The binder covered a patch of a bacterial ASCH domain-containing protein where helices, strands and loops came together. Much of this surface was nonpolar, with leucine, isoleucine, valine and proline lying alongside lysines and a glutamate.

Target sequence: MVFAKWLREGVRSGNIRCSVRIWVRPHVLVGGRYRMDEGEIEIDSIEPIGLPDITPELARESGFLGVIDLLKVAKHGKGEKIYLVRFHYVPPAARKG

The starting design was a 63-residue minibinder with two helices joined by a loop: MESIEERIENIREEIDILIWFIRRFERYIRENPGSGSRSLRRLLRMLREHLRVLLRELAELLQ

Computed backbone of the complex, before any changes:
Amino acid sequence: MVFAKWLREGVRSGNIRCSVRIWVRPHVLVGGRYRMDEGEIEIDSIEPIGLPDITPELARESGFLGVIDLLKVAKHGKGEKIYLVRFHYVPPAARKG
Amino acid sequence: MESIEERIENIREEIDILIWFIRRFERYIRENPGSGSRSLRRLLRMLREHLRVLLRELAELLQ
């Protein structure tokens, strides 16, 4: 599961906890962990949604200024089903020092 | 640094994505009249406006 560089800080901080993806079938599994930066993304849920569910609020929750910005990056490949993927960042077991 | 050619390619990709979504929103509204269509029609208008902006920018870059 890949995030644009400018979104990654929000993902690491926990400010961004969801992503809208358009796939034929989900590319990730609930409970799966996928590397990002020094840590991992753990998938909490995957929910099929409809076009009405892509709201300005969801766009902002996903780290975008508006719906158009979200839509520009959500479509990859030939899929037509819209998934709302919820997740959280698991930092490396890093401590100060 | 983005070259003119890279910018043109990126805009063309964005245009294609917007058209894809516009067609799906139009289809959804036709098939689901009355199901919160006011907000979807507003979003569709926003998508169309953005498409016009991108087409203008593309035309300027191709001059």

Every structure and binding effect described here was predicted by computation, not measured.

## Variant 1: R24Y and L40I

R24, in the binder's first helix, formed a salt bridge with target E80 and hydrogen-bonded to its backbone. L40, in the second helix, rested on target P52. Together, R24Y and L40I were predicted to be harmless but no improvement, and were not kept.

The tyrosine preserved the backbone bond and touched target I82, while the isoleucine lay against target L51. Binder R27 picked up a salt bridge with E80, which may have made up for the lost one.

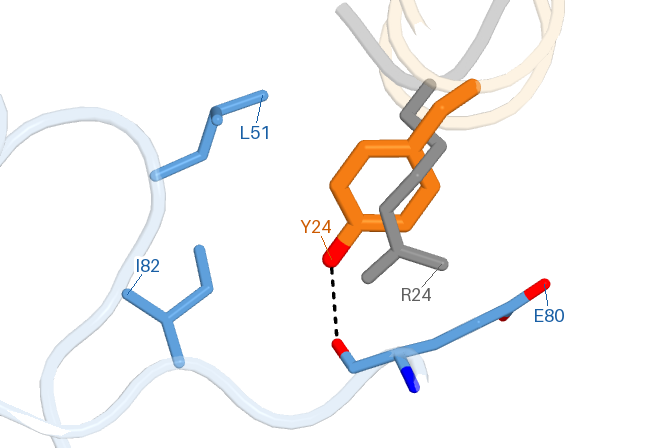
R24Y near target L51, E80 and I82, with the old side chain in gray, the new one in orange and target residues in blue. Each close-up shows one of several predicted models, with close polar atoms joined by dashes; the text follows the consensus of the predictions, so the two can differ.

## Variant 2: Y28L and L40G

Y28L and L40G replaced the residues that met target P52 from the first and second helices. This variant was far less likely to bind, by the model, and could not be placed reliably on the target. Stripping nonpolar surface from around the proline probably contributed, and glycine may also have loosened the helix.

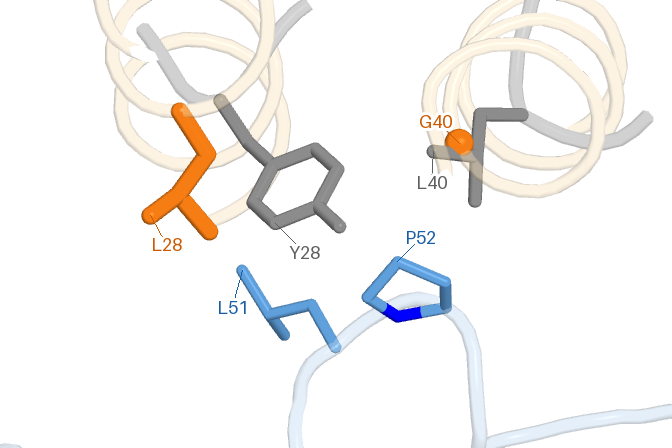
Y28L and L40G beside target L51 and P52.

## Variant 3: H50E

H50, in the second helix, lay against target I68 and K72 and hydrogen-bonded to the lysine. H50E was predicted to strengthen binding and became part of the parent sequence. The glutamate kept both neighbours and formed a salt bridge with K72. A negative charge likely suited the lysine better than a mostly neutral histidine had.

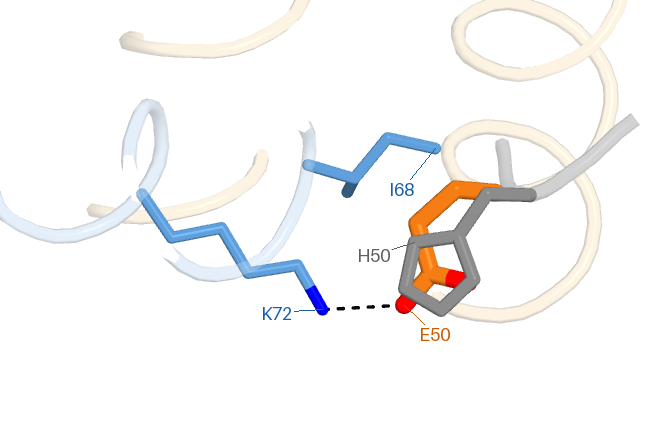
H50E with target I68 and K72.

## Variant 4: Y28V

Y28V put a small, branched residue in place of the ring that covered target P52. It came out behind the parent sequence in the prediction. Valine lost the proline contact and only grazed target L51, suggesting that it was too short to span the gap.

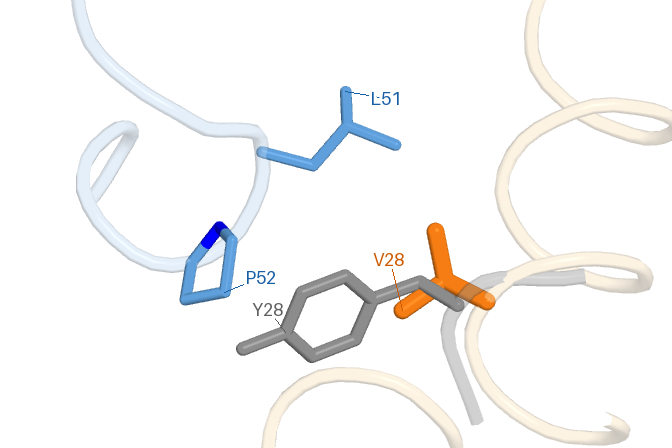
Y28V near target L51 and P52.

## Variant 5: E14R and M46G

E14, in the first helix, formed a salt bridge with target K72, and M46, in the second, leaned on target I68. With E14R and M46G, the design was expected to be a much weaker binder. No dependable arrangement of the complex emerged. Arginine could have repelled the lysine, and glycine offered no side chain for I68, but their effects could not be separated.

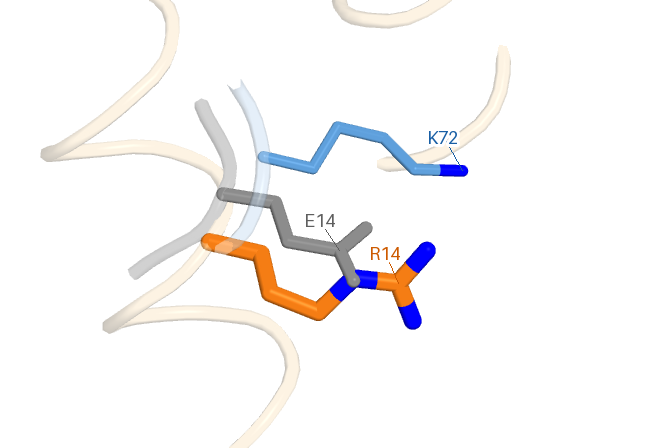
E14R beside target K72.

## Variant 6: F21L and L47P

Binder F21 touched target I22 and L71 from the first helix, while L47 touched target I68 and L71 from the second. F21L with L47P was predicted to be very harmful.

The leucine retained only L71 and the proline only I68, and binder W20 and R24 lost interactions with target E80. Proline interrupts helical hydrogen bonding, making it a plausible cause, though the smaller side chain at position 21 may have contributed.

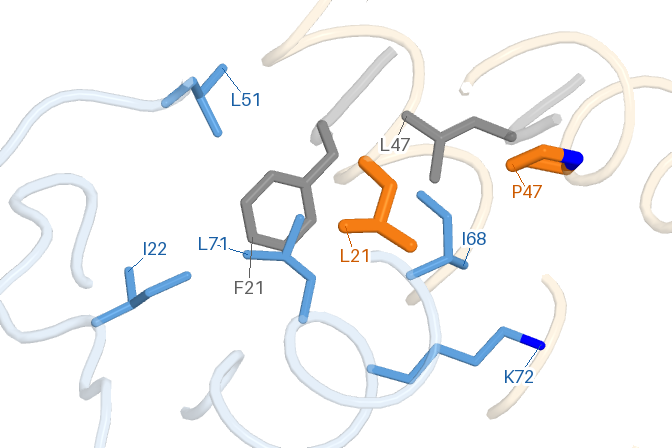
F21L and L47P among target I22, L51, I68, L71 and K72.

## Variant 7: L43G and E50D

L43G and E50D both altered the second helix, where L43 touched target V67 and E50 reached target I68 and K72. The pair fell far behind in the prediction.

Glycine made no lasting contact, and aspartate lost the salt bridge to K72, merely brushing I68. The binder shifted, drawing its W20 and F21 away from target I22. Shorter reach and a less stable helix were both possible reasons.

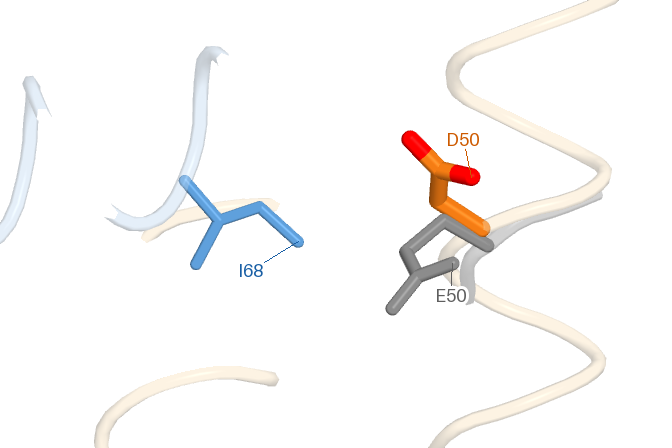
E50D near target I68, with the old binder superimposed on the new pose.

## Variant 8: I17Y and L54Q

I17, in the first helix, sat against target K72, whereas binder L54 had no persistent partner on the target. Combining I17Y with L54Q was predicted to weaken binding sharply, and the binder's position became uncertain. Tyrosine may have crowded the lysine, or glutamine may have disturbed the binder's own packing, but there were no reliable contacts to judge by.

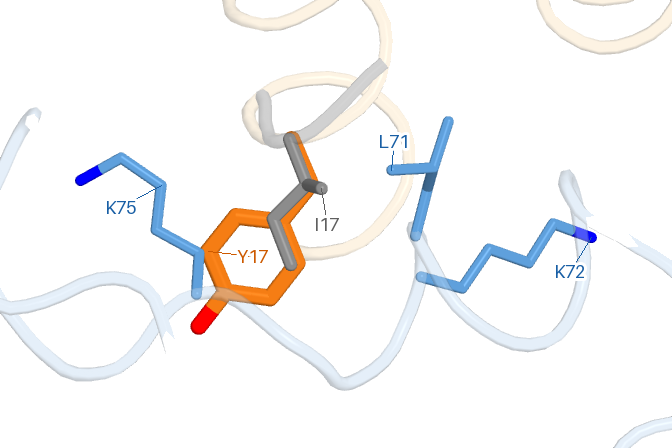
I17Y with target L71, K72 and K75.

## Variant 9: Y28L

Y28L, this time alone, again replaced the tyrosine lying on target P52. By the model, the variant was less likely to bind than the parent sequence. Leucine still reached the proline, so contact alone was apparently not enough. Aromatic rings stack well against proline, which could explain why both leucine and valine fell short.

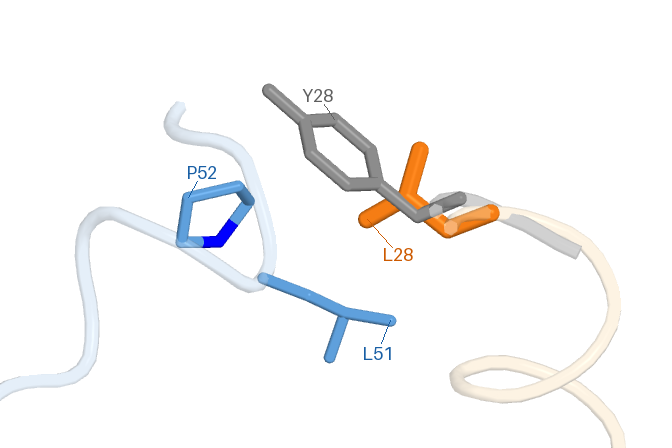
Y28L next to target L51 and P52.

## Variant 10: E14D and F25L

In the first helix, E14D shortened a salt-bridge partner of target K72, and F25L removed a ring that touched target L51. The result was expected to be a far weaker binder.

Both new residues kept those interactions, so the local contacts did not explain the drop. Further away, binder L43 left target V67 and binder E50 no longer packed against K72, perhaps reflecting a change in how the second helix sat.

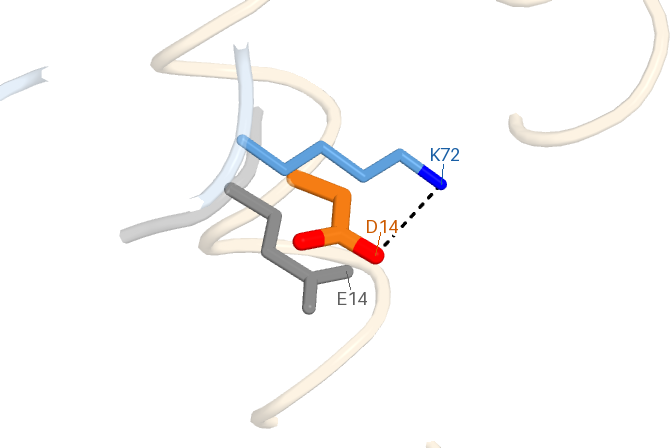
E14D with target K72.

## Variant 11: F21H and G36H

Binder F21 contacted target I22 and L71, while G36, in the binder's loop, had no stable contact with the target. F21H and G36H came out ahead in the prediction, and both were carried forward.

H21 gave up I22 but stayed against L71 and hydrogen-bonded to its backbone, and H36 settled on target P52. Binder R24 exchanged its salt bridge with target E80 for packing and a backbone hydrogen bond. The gain could have come from the polar anchor at position 21, the new loop contact, or both.

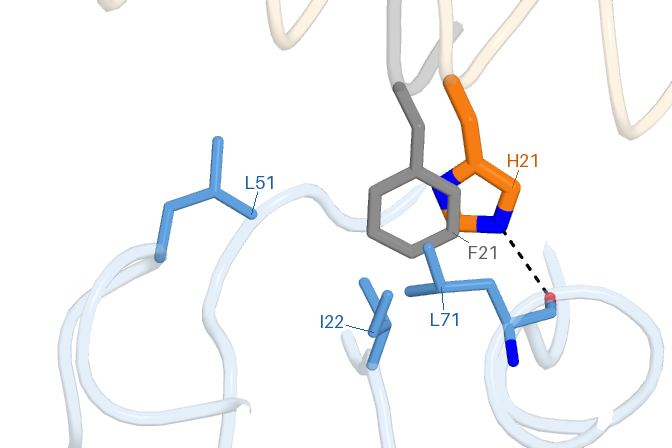
F21H among target I22, L51 and L71.

## Variant 12: W20F and L40M

W20, in the first helix, nestled among target I22, K75 and E80, and binder L40 by now touched target L51 as well as P52. W20F with L40M was predicted to be harmful.

Each replacement kept the same partners, although binder L18 lost touch with target K72, and binder E50 with target I68. Phenylalanine may have filled the site less completely than tryptophan, but this variant did not isolate that change.

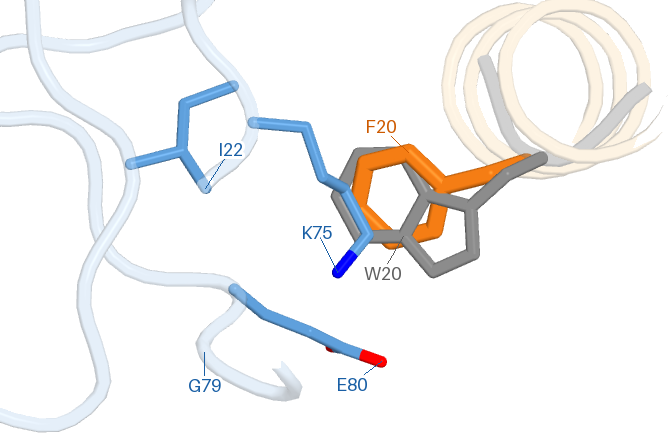
W20F surrounded by target I22, K75, G79 and E80.

## Variant 13: W20Y and Y28L

W20Y changed the ring facing target I22, K75 and E80, and Y28L removed the one now covering target L51 and P52. The model made this variant much less likely to bind and gave it no trustworthy placement. Y28L had already been unfavorable in an earlier parent sequence, and a smaller ring with a hydroxyl at position 20 may have added to the cost.

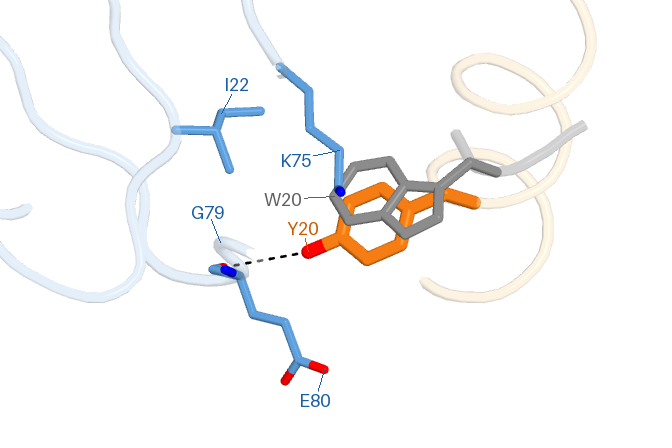
W20Y with target I22, K75, G79 and E80.

## Variant 14: S39Q and L40M

S39Q and L40M changed neighbours in the second helix. The serine had no regular target contact, while the leucine lay on target L51 and P52. This design was expected to be a stronger binder and became the parent sequence.

Q39 reached P52, packing against it and hydrogen-bonding to its backbone, and M40 kept the leucine's partners. The longer glutamine's new bond offered the simplest explanation, although neither substitution was tried alone.

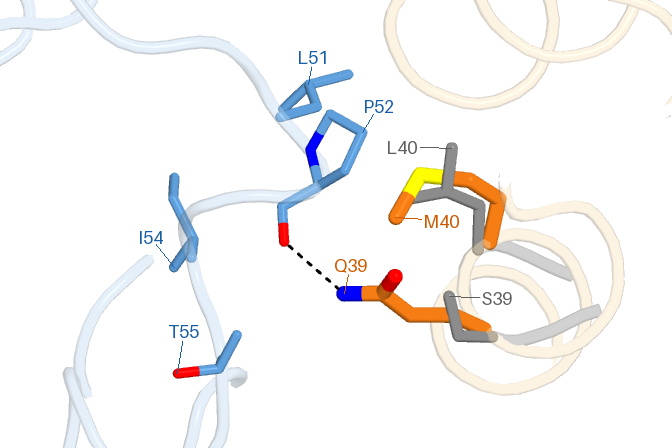
S39Q and L40M near target L51, P52, I54 and T55.

## Variant 15: F25V and E26K

In the first helix, F25 now touched target L51 and L71, and E26 did not steadily engage the target. F25V and E26K were together predicted to be helpful, and both were retained.

Valine only skimmed L51, lysine found no lasting partner, and binder L43 lost contact with target V67. These contacts did not account for the gain, but the ring at position 25 was evidently dispensable in this setting.

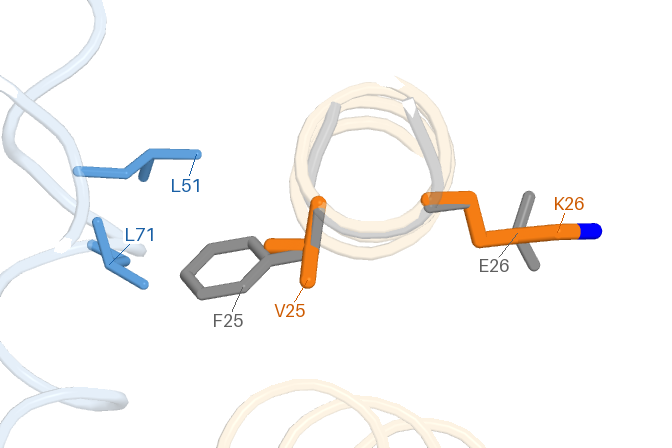
F25V and E26K with target L51 and L71.

## Variant 16: L47I and E50D

Binder L47 and E50 both lay against target I68, with E50 also salt-bridged to target K72. L47I plus E50D was predicted to weaken binding greatly.

Isoleucine made no sustained contact, and aspartate scarcely reached I68. As in variant 7, the salt bridge disappeared, suggesting that it needed the extra methylene group of glutamate.

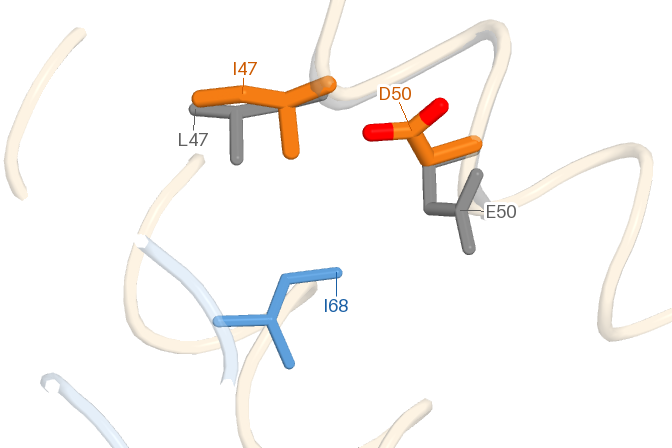
L47I and E50D near target I68, with the old binder overlaid on the new pose.

## Variant 17: M46I and L47Y

M46I and L47Y replaced adjacent binder residues that rested on target I68. The variant came out far behind in the prediction, with no convincing binding position. A stiffer isoleucine and a bulkier tyrosine may have fitted poorly around I68, though neither could be singled out.

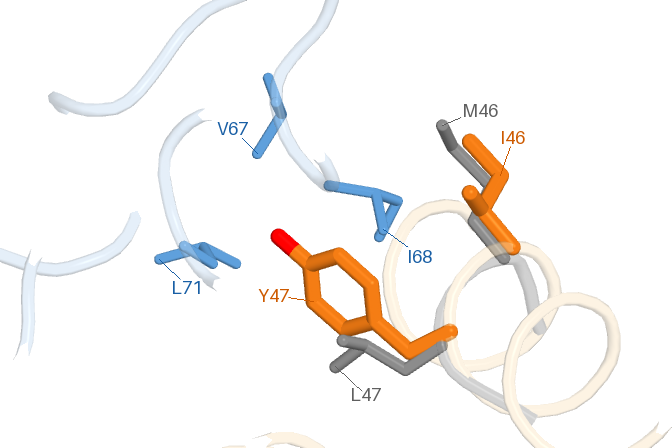
M46I and L47Y near target V67, I68 and L71, with the variant superimposed on the earlier design's pose.

## The resulting design

The best design overall was variant 15, which carried F21H, F25V, E26K, G36H, S39Q, L40M and H50E. It was expected to be a much stronger binder than the starting design, and its interface was modelled with confidence.

Final sequence: MESIEERIENIREEIDILIWHIRRVKRYIRENPGSHSRQMRRLLRMLREELRVLLRELAELLQ

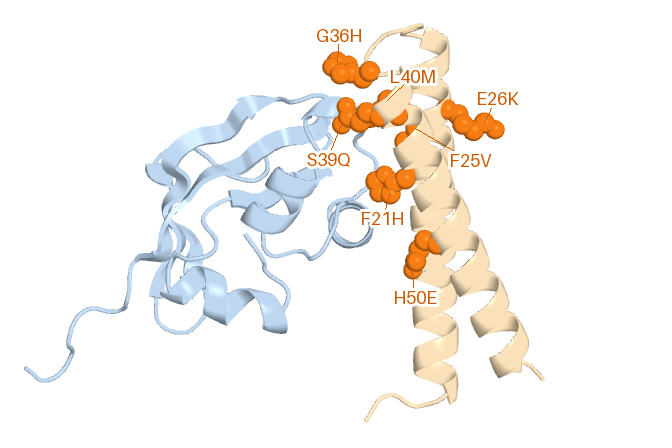
The whole final complex, with the target in pale blue, the binder in pale orange and side chains that differ from the start as orange spheres.

## What the predictions favored

Around target K72, the predictions favored glutamates at binder positions 14 and 50, with isoleucine at 17. H50E was the only gain traced to a single substitution. Beside these, target I68 was best served by the nonpolar binder residues M46 and L47.

Toward target I22, K75 and E80, the preferred design placed a large tryptophan ring at position 20, while its R24 bonded to the backbone of E80 and its R27 paired with that residue's charge. Histidine at 21 supplied both packing and a backbone hydrogen bond to target L71. At target L51 and P52, the predictions favored an aromatic tyrosine at 28, accompanied by histidine at 36, a hydrogen-bonding glutamine at 39 and methionine at 40.

The clearest thing to avoid was valine or leucine at 28. Other warnings came from paired substitutions and were less certain: glycine or proline within the second helix, aspartate at 14 or 50, arginine at 14, smaller rings at 20, tyrosine at 17 or 47, and isoleucine at 46 or 47.